The target is a WPP domain-containing protein from the conifer family Araucariaceae, and the sequence used here may represent a single domain of it. The site considered combines two helical stretches with a loop region near the amino terminus.

Target sequence: MAASQFSFSLWPPSERTRAAVVERMEKTLSSPSVLSKKYGQFDTEQAYSVAKRIEEEAFAASKDAATSESGDNGSHVLQFYSKEISKRMLEAAKSHASNQNTPHDNHSVSQEGAPNPATQASDS

The binder is a 115-residue nanobody, numbered sequentially along its chain and not by an antibody scheme.

Starting sequence: EVQLVESGGGLVQAGESLRLSCAASGSIDDFLTTGWYRQPPGKQREGVAAIIDGDNIQYAESVKGRFAISKANAKNTVYLQMNSLRPEDTAVYYCKVWGIFGSYWGQGTQVTVSS

Backbone model:
């Protein structure tokens, strides 16, 4: 069986790397950034919860993409992981902006078709 | 959005040294992994050295003991010190960084080692 796969591989990221990803996402969502200036800042606990979910989903999707490893020691799978994170971060930020336009205080101008938040689906 | 500019390549004789630099337009602290790859003439690109999680350094077996990767966070720069160069080290060398929002390649710098 392959004897060289352990000496230099970038995939999968360690638990330490994954925690750093979550922390960096949390910071981006809960601090002034291009994203938070456009869609609103999350509070720290919301940002952490959302960042943790996004990372877990991106990692799972990337495991599936890793089934056909190429000869670049996992670099393409890491790239896919980052793209999944970026996509989900944008989706979460847009959903957050929709929630901050609550229908309780204003006319239902920005309200989606159903007023019930439990079934709200955010698309990009 | 992130740009990487490599420098330090050139033509040297076997046994000599070169130091490659890769300057990033963004903060290097924002990258989870930084590394160097090379593409020898007519061959596939291969990994050379990486700093993983900021402090876990890995090398390809063919360069261990001869090459050293490092970074200077204040300068947003990753380095590859290449000692005891051999003709087999001839390649285009690429800087690569991986961050949470994407990964990025430099344009490459040519290293040619004559015998």
């Amino acid at each position: 069986m392959a004897a060289s796969q352990f000496s230099f591989s970038l995939w999968p990221p360690s638990e330490r790397t994954r925690a750093a990803v979550v922390e960096r996402m949390e910071k981006t969502l809960s601090s002034p950034s291009v994203l938070s200036k456009k869609y609103g800042q999350f509070d720290t606990e919301q940002a952490y919860s959302v960042a943790k979910r996004i990372e877990e989903e991106a990692f799972a999707a990337s495991k599936d993409a890793a089934t056909s490893e190429s000869g670049d020691n996992g670099s393409h799978v890491l790239q896919f992981y980052s793209k999944e994170i970026s996509k989900r971060m944008l989706e979460a930020a847009k959903s957050h902006a929709s929630n901050q336009n609550t229908p309780h205080d204003n006319h239902s101008v920005s309200q989606e078709g159903a007023p019930n938040p439990a079934t709200q689906a955010s698309d990009s | 959005e992130v740009q990487l500019v490599e420098s330090g390549g050139g033509l040297v004789q076997a046994g000599e040294s070169l130091r490659l630099s890769c300057a990033a337009s963004g903060s290097i602290d924002d990258f989870l992994t930084t590394g160097w790859y090379r593409q020898p003439p007519g061959k596939q690109r291969e990994g050379v050295a990486a700093i993983i999680d900021g402090d876990n350094i890995q090398y390809a077996e063919s360069v261990k003991g001869r090459f050293a990767i490092s970074k200077a966070n204040a300068k947003n720069t990753v380095y590859l010190q290449m000692n005891s160069l051999r003709p087999e080290d001839t390649a285009v060398y690429y800087c690569k960084v991986w961050g949470i929002f994407g990964s990025y390649w430099g344009q490459g710098t040519q290293v040619t080692v004559s015998s």

Every structure and every change in binding described here is computed, and none is measured. In the starting design, CDR1 residue D30 forms a salt bridge with target R24, while CDR2 meets target F8, L10, S14 and T17. CDR3 spans both helical stretches, with I100 against target V21 and R24, and F101 against target T28, S86 and M89. Substitutions always refer to the binder, and each variant is compared with its parent, the best design up to that point.

The first variant changes D to E at position 30 and F to Y at position 101, and computed binding goes up. The longer acid keeps the salt bridge with target R24. Tyrosine retains a ring against target S86 and M89, reaches I85, and hydrogen-bonds to T28, plausibly through its added hydroxyl. Binder K96 and S103 also engage target Q79. The two contributions cannot be separated, and both substitutions are carried forward.

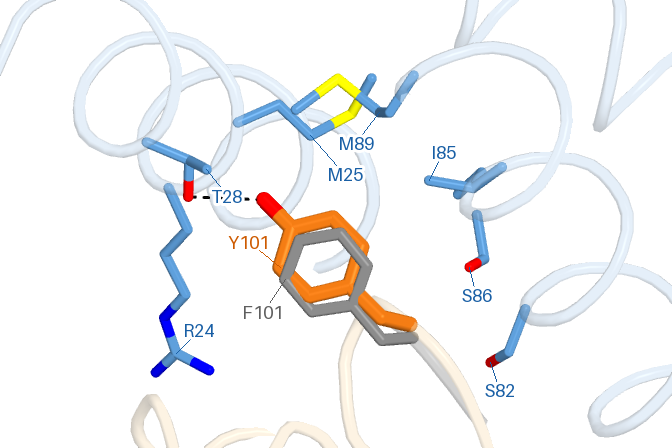
F to Y at position 101 near target T28, I85, S86 and M89, with the old side chain gray, the new one orange and target residues blue. The close-ups each come from a single predicted structure, whose polar contacts are dashed; a bond that most other predictions lack is treated as absent in the text.

Changing D to F at position 29, E to L at position 30 and A to I at position 50 gives a poorer predicted binder. Leucine trades the salt bridge for contact with target A20 and V21, phenylalanine only grazes R24, and isoleucine adds F6 to its contact with F8. The binder shifts, and the new hydrophobic contacts apparently fail to offset those lost.

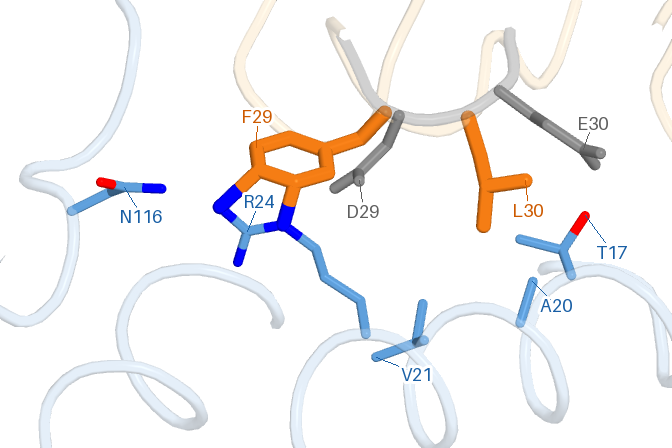
E to L at position 30 and D to F at position 29 near target A20, V21 and R24, with the parent superposed on the new pose.

With I to Q at position 100 and S to T at position 103, the nanobody is predicted to bind far worse. Both CDR3 residues keep their target partners, V21 and R24 for the first and Q79 for the second. Binder K96 loses its hydrogen bond to target Q79, but this hardly explains so large a fall.

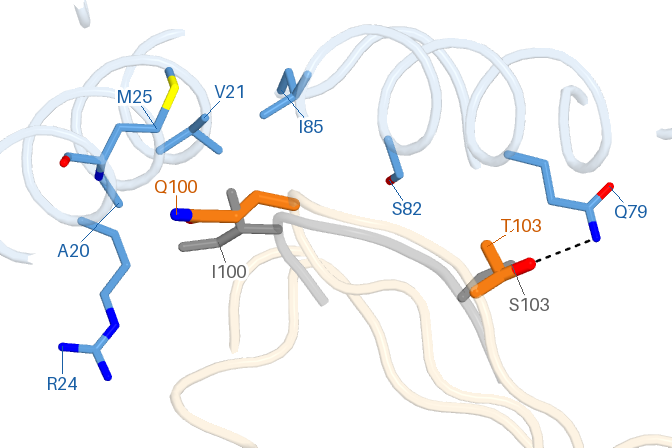
I to Q at position 100 and S to T at position 103, with target V21, R24 and Q79.

A variant combining F to K at position 31, D to N at position 53 and G to D at position 102 is much less likely to bind, by the model. In the parent, F31 has no stable contact, D53 lies against target T17, and G102 skims target S82. The variant cannot be placed reliably, so the responsible substitution is unknown.

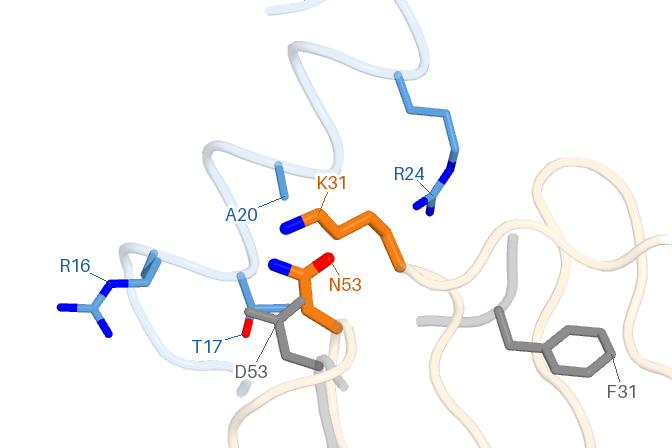
D to N at position 53 and F to K at position 31, with target R16, T17, A20 and R24.

Pairing T to V at position 34 with I to Q at position 100 yields a better predicted binder. Position 34 in CDR1 makes no lasting target contact before or after, and glutamine stays against target V21 and R24. The pose moves, bringing binder D53 to target R16 and binder W98 to target T17. Since the same glutamine fared badly with another partner, its effect may depend on context, with valine perhaps acting indirectly. Both substitutions enter the parent.

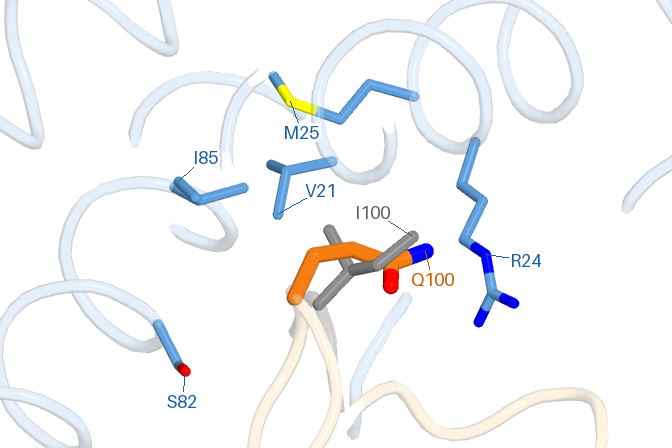
I to Q at position 100 among target V21, R24, M25, S82 and I85.

After Y to D at position 101 and Y to F at position 104, computed binding goes down sharply. No dependable pose remains. The parent's Y101 covers target M25, T28, I85 and M89, whereas Y104 has no steady partner, so placing a short charged group at this largely hydrophobic patch is the likelier cause.

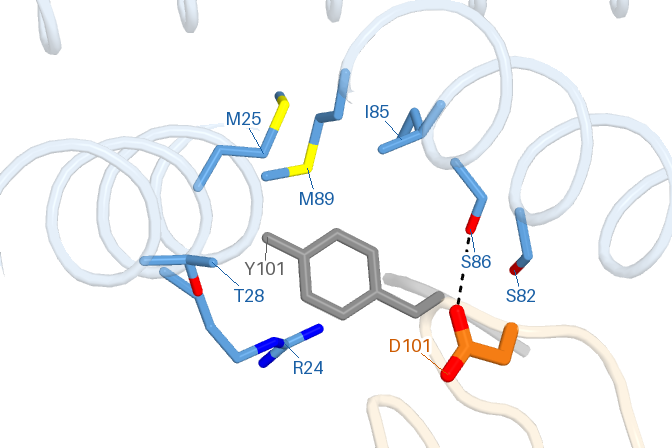
Y to D at position 101, with target M25, T28, I85 and M89.

Substituting Q to R at position 100 and S to V at position 103 makes a much poorer predicted binder. In this parent, Q100 rests on target V21 and R24, and S103 has no persistent contact. Arginine might be repelled by target R24, but the variant's placement is too uncertain to confirm this.

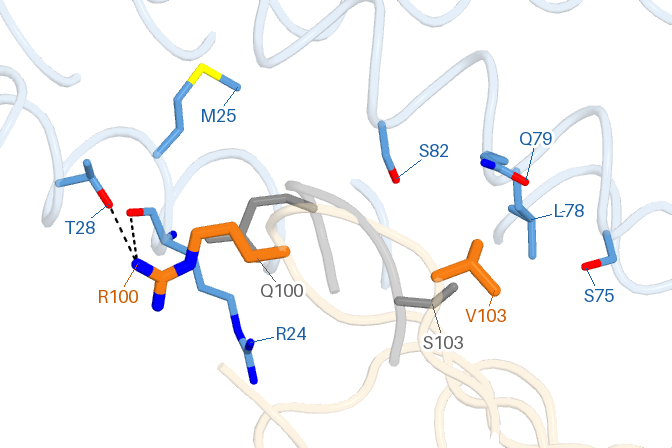
Q to R at position 100 and S to V at position 103, with target R24, M25, L78 and Q79.

The variant with D to S at position 29, I to T at position 52 and G to D at position 54 is predicted to bind better. Position 29 gives up a backbone hydrogen bond to target R24, and position 52 leaves target L10. Aspartate, a good acceptor, gives CDR2 a hydrogen bond to target S14 where glycine had no stable contact. The binder also shifts, settling L32 against target L78 and Y81. Either gain could contribute, and all three substitutions are retained.

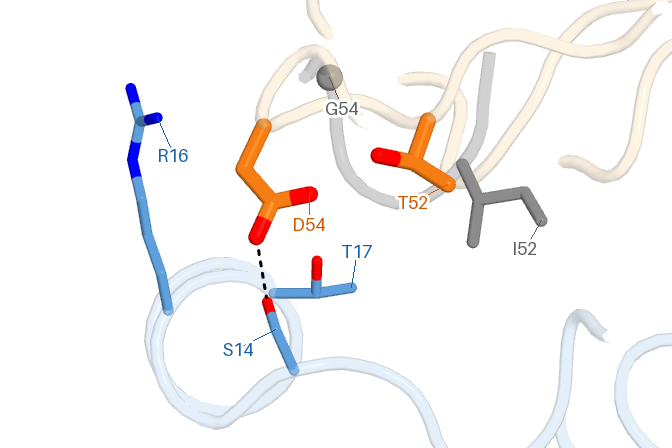
G to D at position 54 and I to T at position 52 near target S14, R16 and T17, with the parent superposed on the new pose.

Introducing D to Y at position 54 and Y to T at position 101 leaves the nanobody far less likely to bind, by the model. No reliable complex emerges. The substitutions remove both the carboxylate at target S14 and the ring on target I85, S86 and M89, probably weakening two separate parts of the interface.

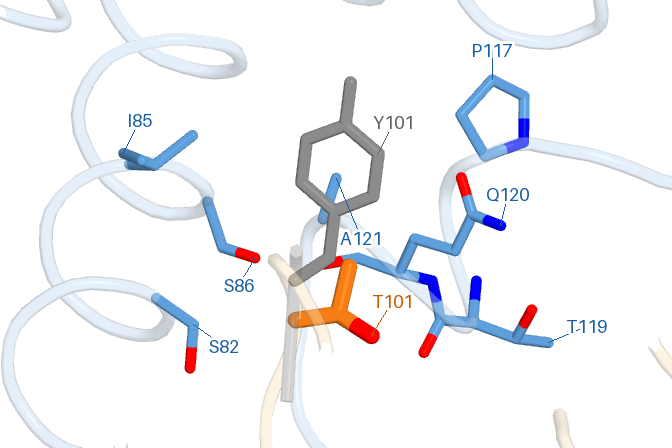
Y to T at position 101 near target S82, I85 and S86, with the variant superposed on the parent's pose.

For D to L at position 54 with Y to H at position 101, computed binding goes down steeply. Leucine touches target S14, but its side chain cannot hydrogen-bond. In the shifted pose, histidine leaves target I85, S86 and M89 and merely brushes S82, suggesting that a smaller, more polar ring suits this patch poorly.

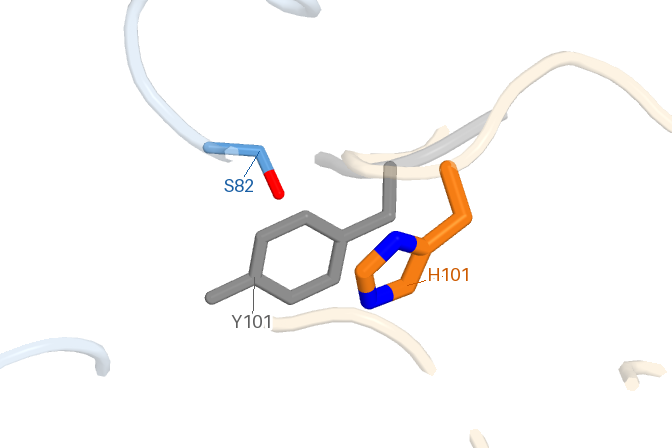
Y to H at position 101 beside target S82, with the parent superposed on the new pose.

Together, E to D at position 30, Y to F at position 101 and S to D at position 103 give a poorer predicted binder. D30 forms a salt bridge with target R24, and F101 holds target I85 and M89 but loses S86. A hydrogen bond to target Q79 appears at D103 and disappears at K96. These mixed exchanges do not clearly explain the decline.

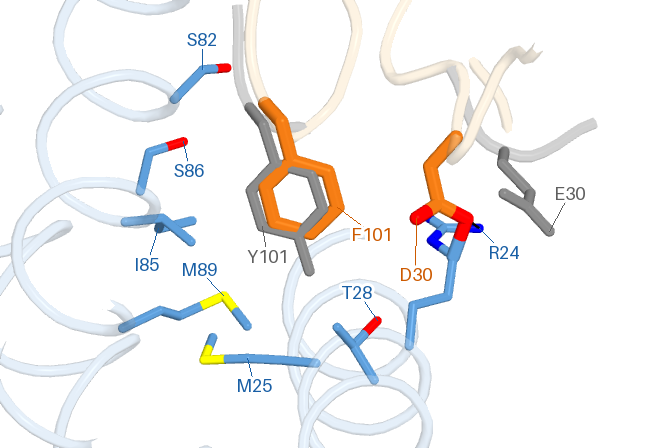
Y to F at position 101 and E to D at position 30, with target R24, I85, S86 and M89.

With N to R at position 56 and S to T at position 103, computed binding is essentially unchanged. The CDR2 arginine only just reaches target P12 and S14, and threonine sits on target Q79 as serine does. Threonine thus seems tolerable here, despite appearing in an earlier large decline. The parent is kept.

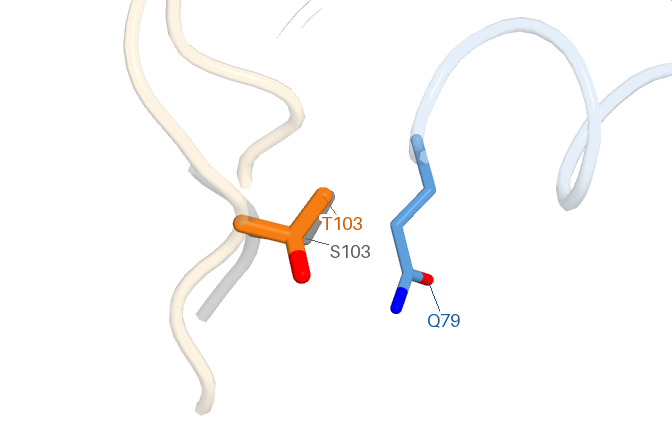
S to T at position 103 beside target Q79.

Combining T to V at position 33 with N to R at position 56 gives a variant predicted to bind about as well as the parent. Valine, similar to threonine in shape, keeps target L10 and adds L78, while arginine grazes target S14. The extra contact brings no evident benefit, and neither substitution is adopted.

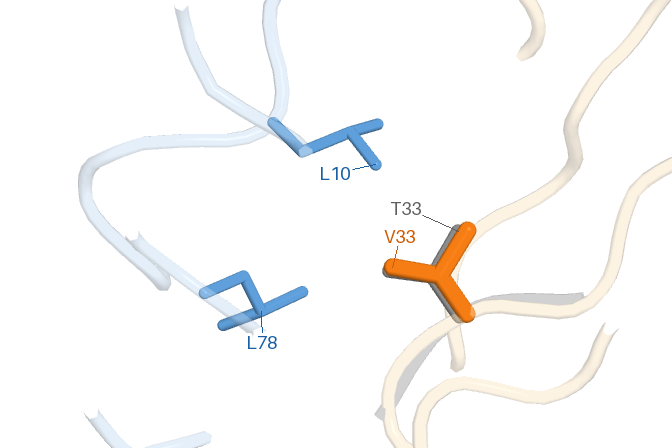
T to V at position 33, with target L10 and L78.

The variant carrying E to T at position 30 and D to S at position 54 is predicted to bind much worse. Threonine scarcely reaches target R24, and serine exchanges the hydrogen bond to target S14 for glancing contacts with S14 and R16. Binder Y37 and W98 also lose target F8. Shorter, neutral side chains may match this arginine-bearing surface less well than the acids.

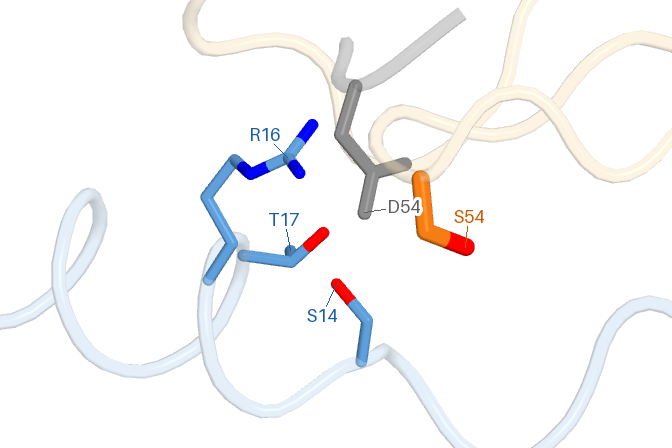
D to S at position 54, with target S14, R16 and T17.

Changing L to W at position 32, S to T at position 103 and Y to E at position 104 produces a far poorer predicted binder. Tryptophan keeps target Y81 and trades L78 for V21, S82 and I85, while binder Y101 loses I85 and Q100 loses its hydrogen bond to target R24. Contacts at positions 103 and 104 are unchanged. The bulky indole may crowd CDR3, although the new charge could also matter.

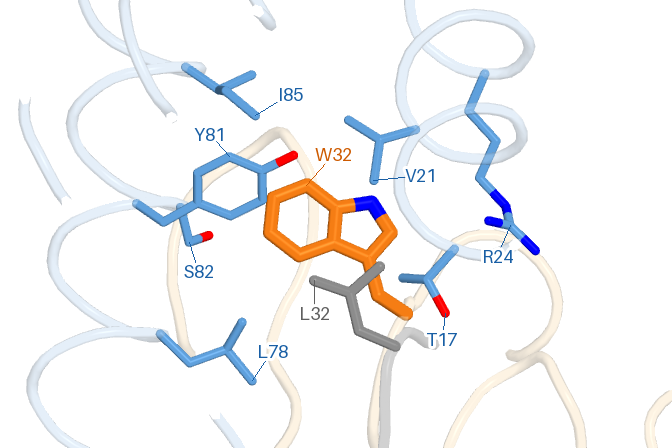
L to W at position 32 among target V21, L78, Y81, S82 and I85.

When D to G at position 54 accompanies G to L at position 102, computed binding goes down greatly. The model finds no convincing placement. Glycine removes the side chain bonded to target S14, and leucine may be too large near target S82 or restrict the CDR3 backbone.

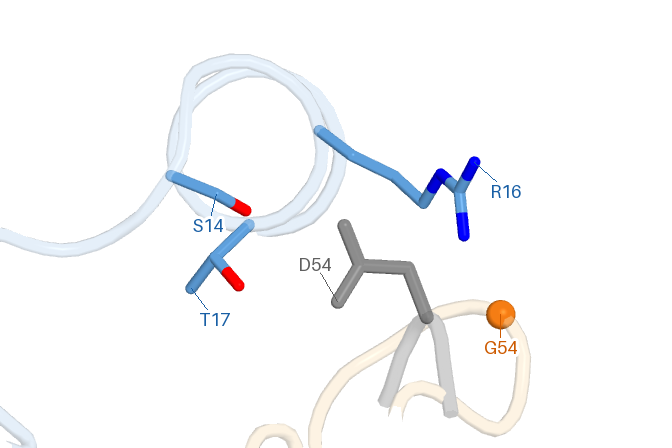
D to G at position 54, with target S14, R16 and T17.

With D to V at position 53 and Y to T at position 101, the binder is much less likely to bind, by the model. Valine loses the hydrogen bond to target T17, which binder D54 takes up in place of target S14 as the pose shifts. Threonine only skims target K83 and S86, and is presumably too small to cover I85 and M89.

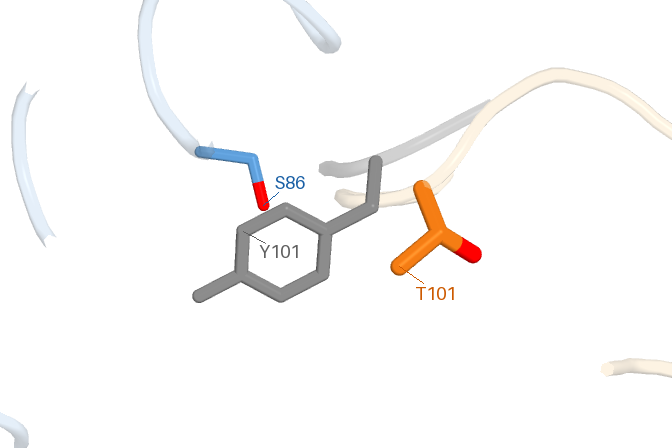
Y to T at position 101 beside target S86, with the parent superposed on the new pose.

A variant with S to R at position 29, Y to E at position 59 and K to S at position 96 is predicted to bind worse. R29 gains a backbone hydrogen bond to target R24, and E59 remains marginal, near target S7 and F8. Serine loses lysine's hydrogen bond to target Q79, and the altered pose takes binder L32 off target L78 and Y81. These losses may outweigh the gains.

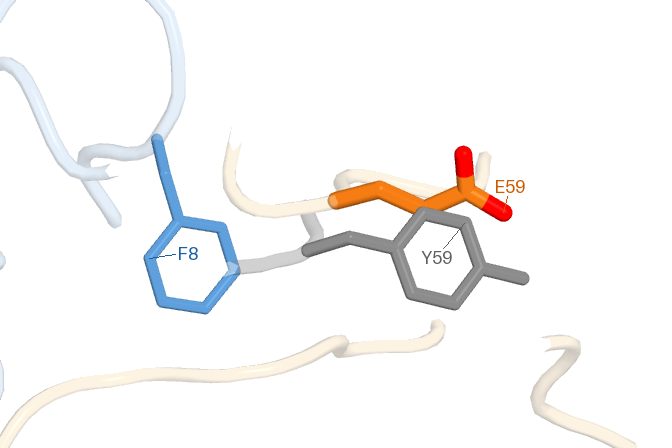
Y to E at position 59 beside target F8.

The best design overall is therefore the eighth variant, a far better predicted binder than the start, with a confidently modelled interface. It differs from the start in carrying S29, E30, V34, T52, D54, Q100 and Y101.

Final sequence: EVQLVESGGGLVQAGESLRLSCAASGSISEFLTVGWYRQPPGKQREGVAAITDDDNIQYAESVKGRFAISKANAKNTVYLQMNSLRPEDTAVYYCKVWGQYGSYWGQGTQVTVSS

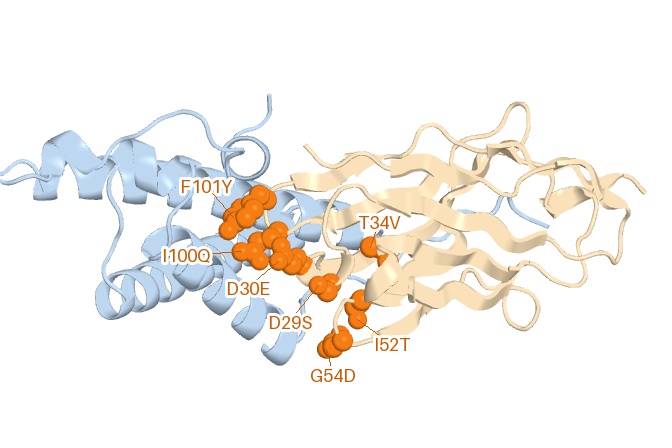
The whole final complex, with the target pale blue, the binder pale orange and side chains that differ from the start as orange spheres.

For this target, the predictions favor hydrophobic anchors bordered by polar contacts. Binder W98, never varied, spans target F8, L10, S75, L78 and Q79, while binder Y37, A50 and A60 meet the target's loop phenylalanines. A large ring at position 101, preferably tyrosine, suits target I85, S86 and M89, and leucine at position 32 fits against target L78 and Y81. Around these, the favored arrangement has aspartates at positions 53 and 54 bonding to target T17 and S14, glutamate at 30 and glutamine at 100 beside target R24, and lysine at 96 reaching target Q79. Positions 33, 56 and 103 appear to allow some variation.

The predictions disfavor small or strongly polar residues at position 101, removal of the acids at 30, 53 and 54, tryptophan at 32, arginine at 100 and replacement of glycine at 102. Because every variant carries several substitutions, these preferences remain inferences, best supported at positions 54 and 101, where the pattern recurs.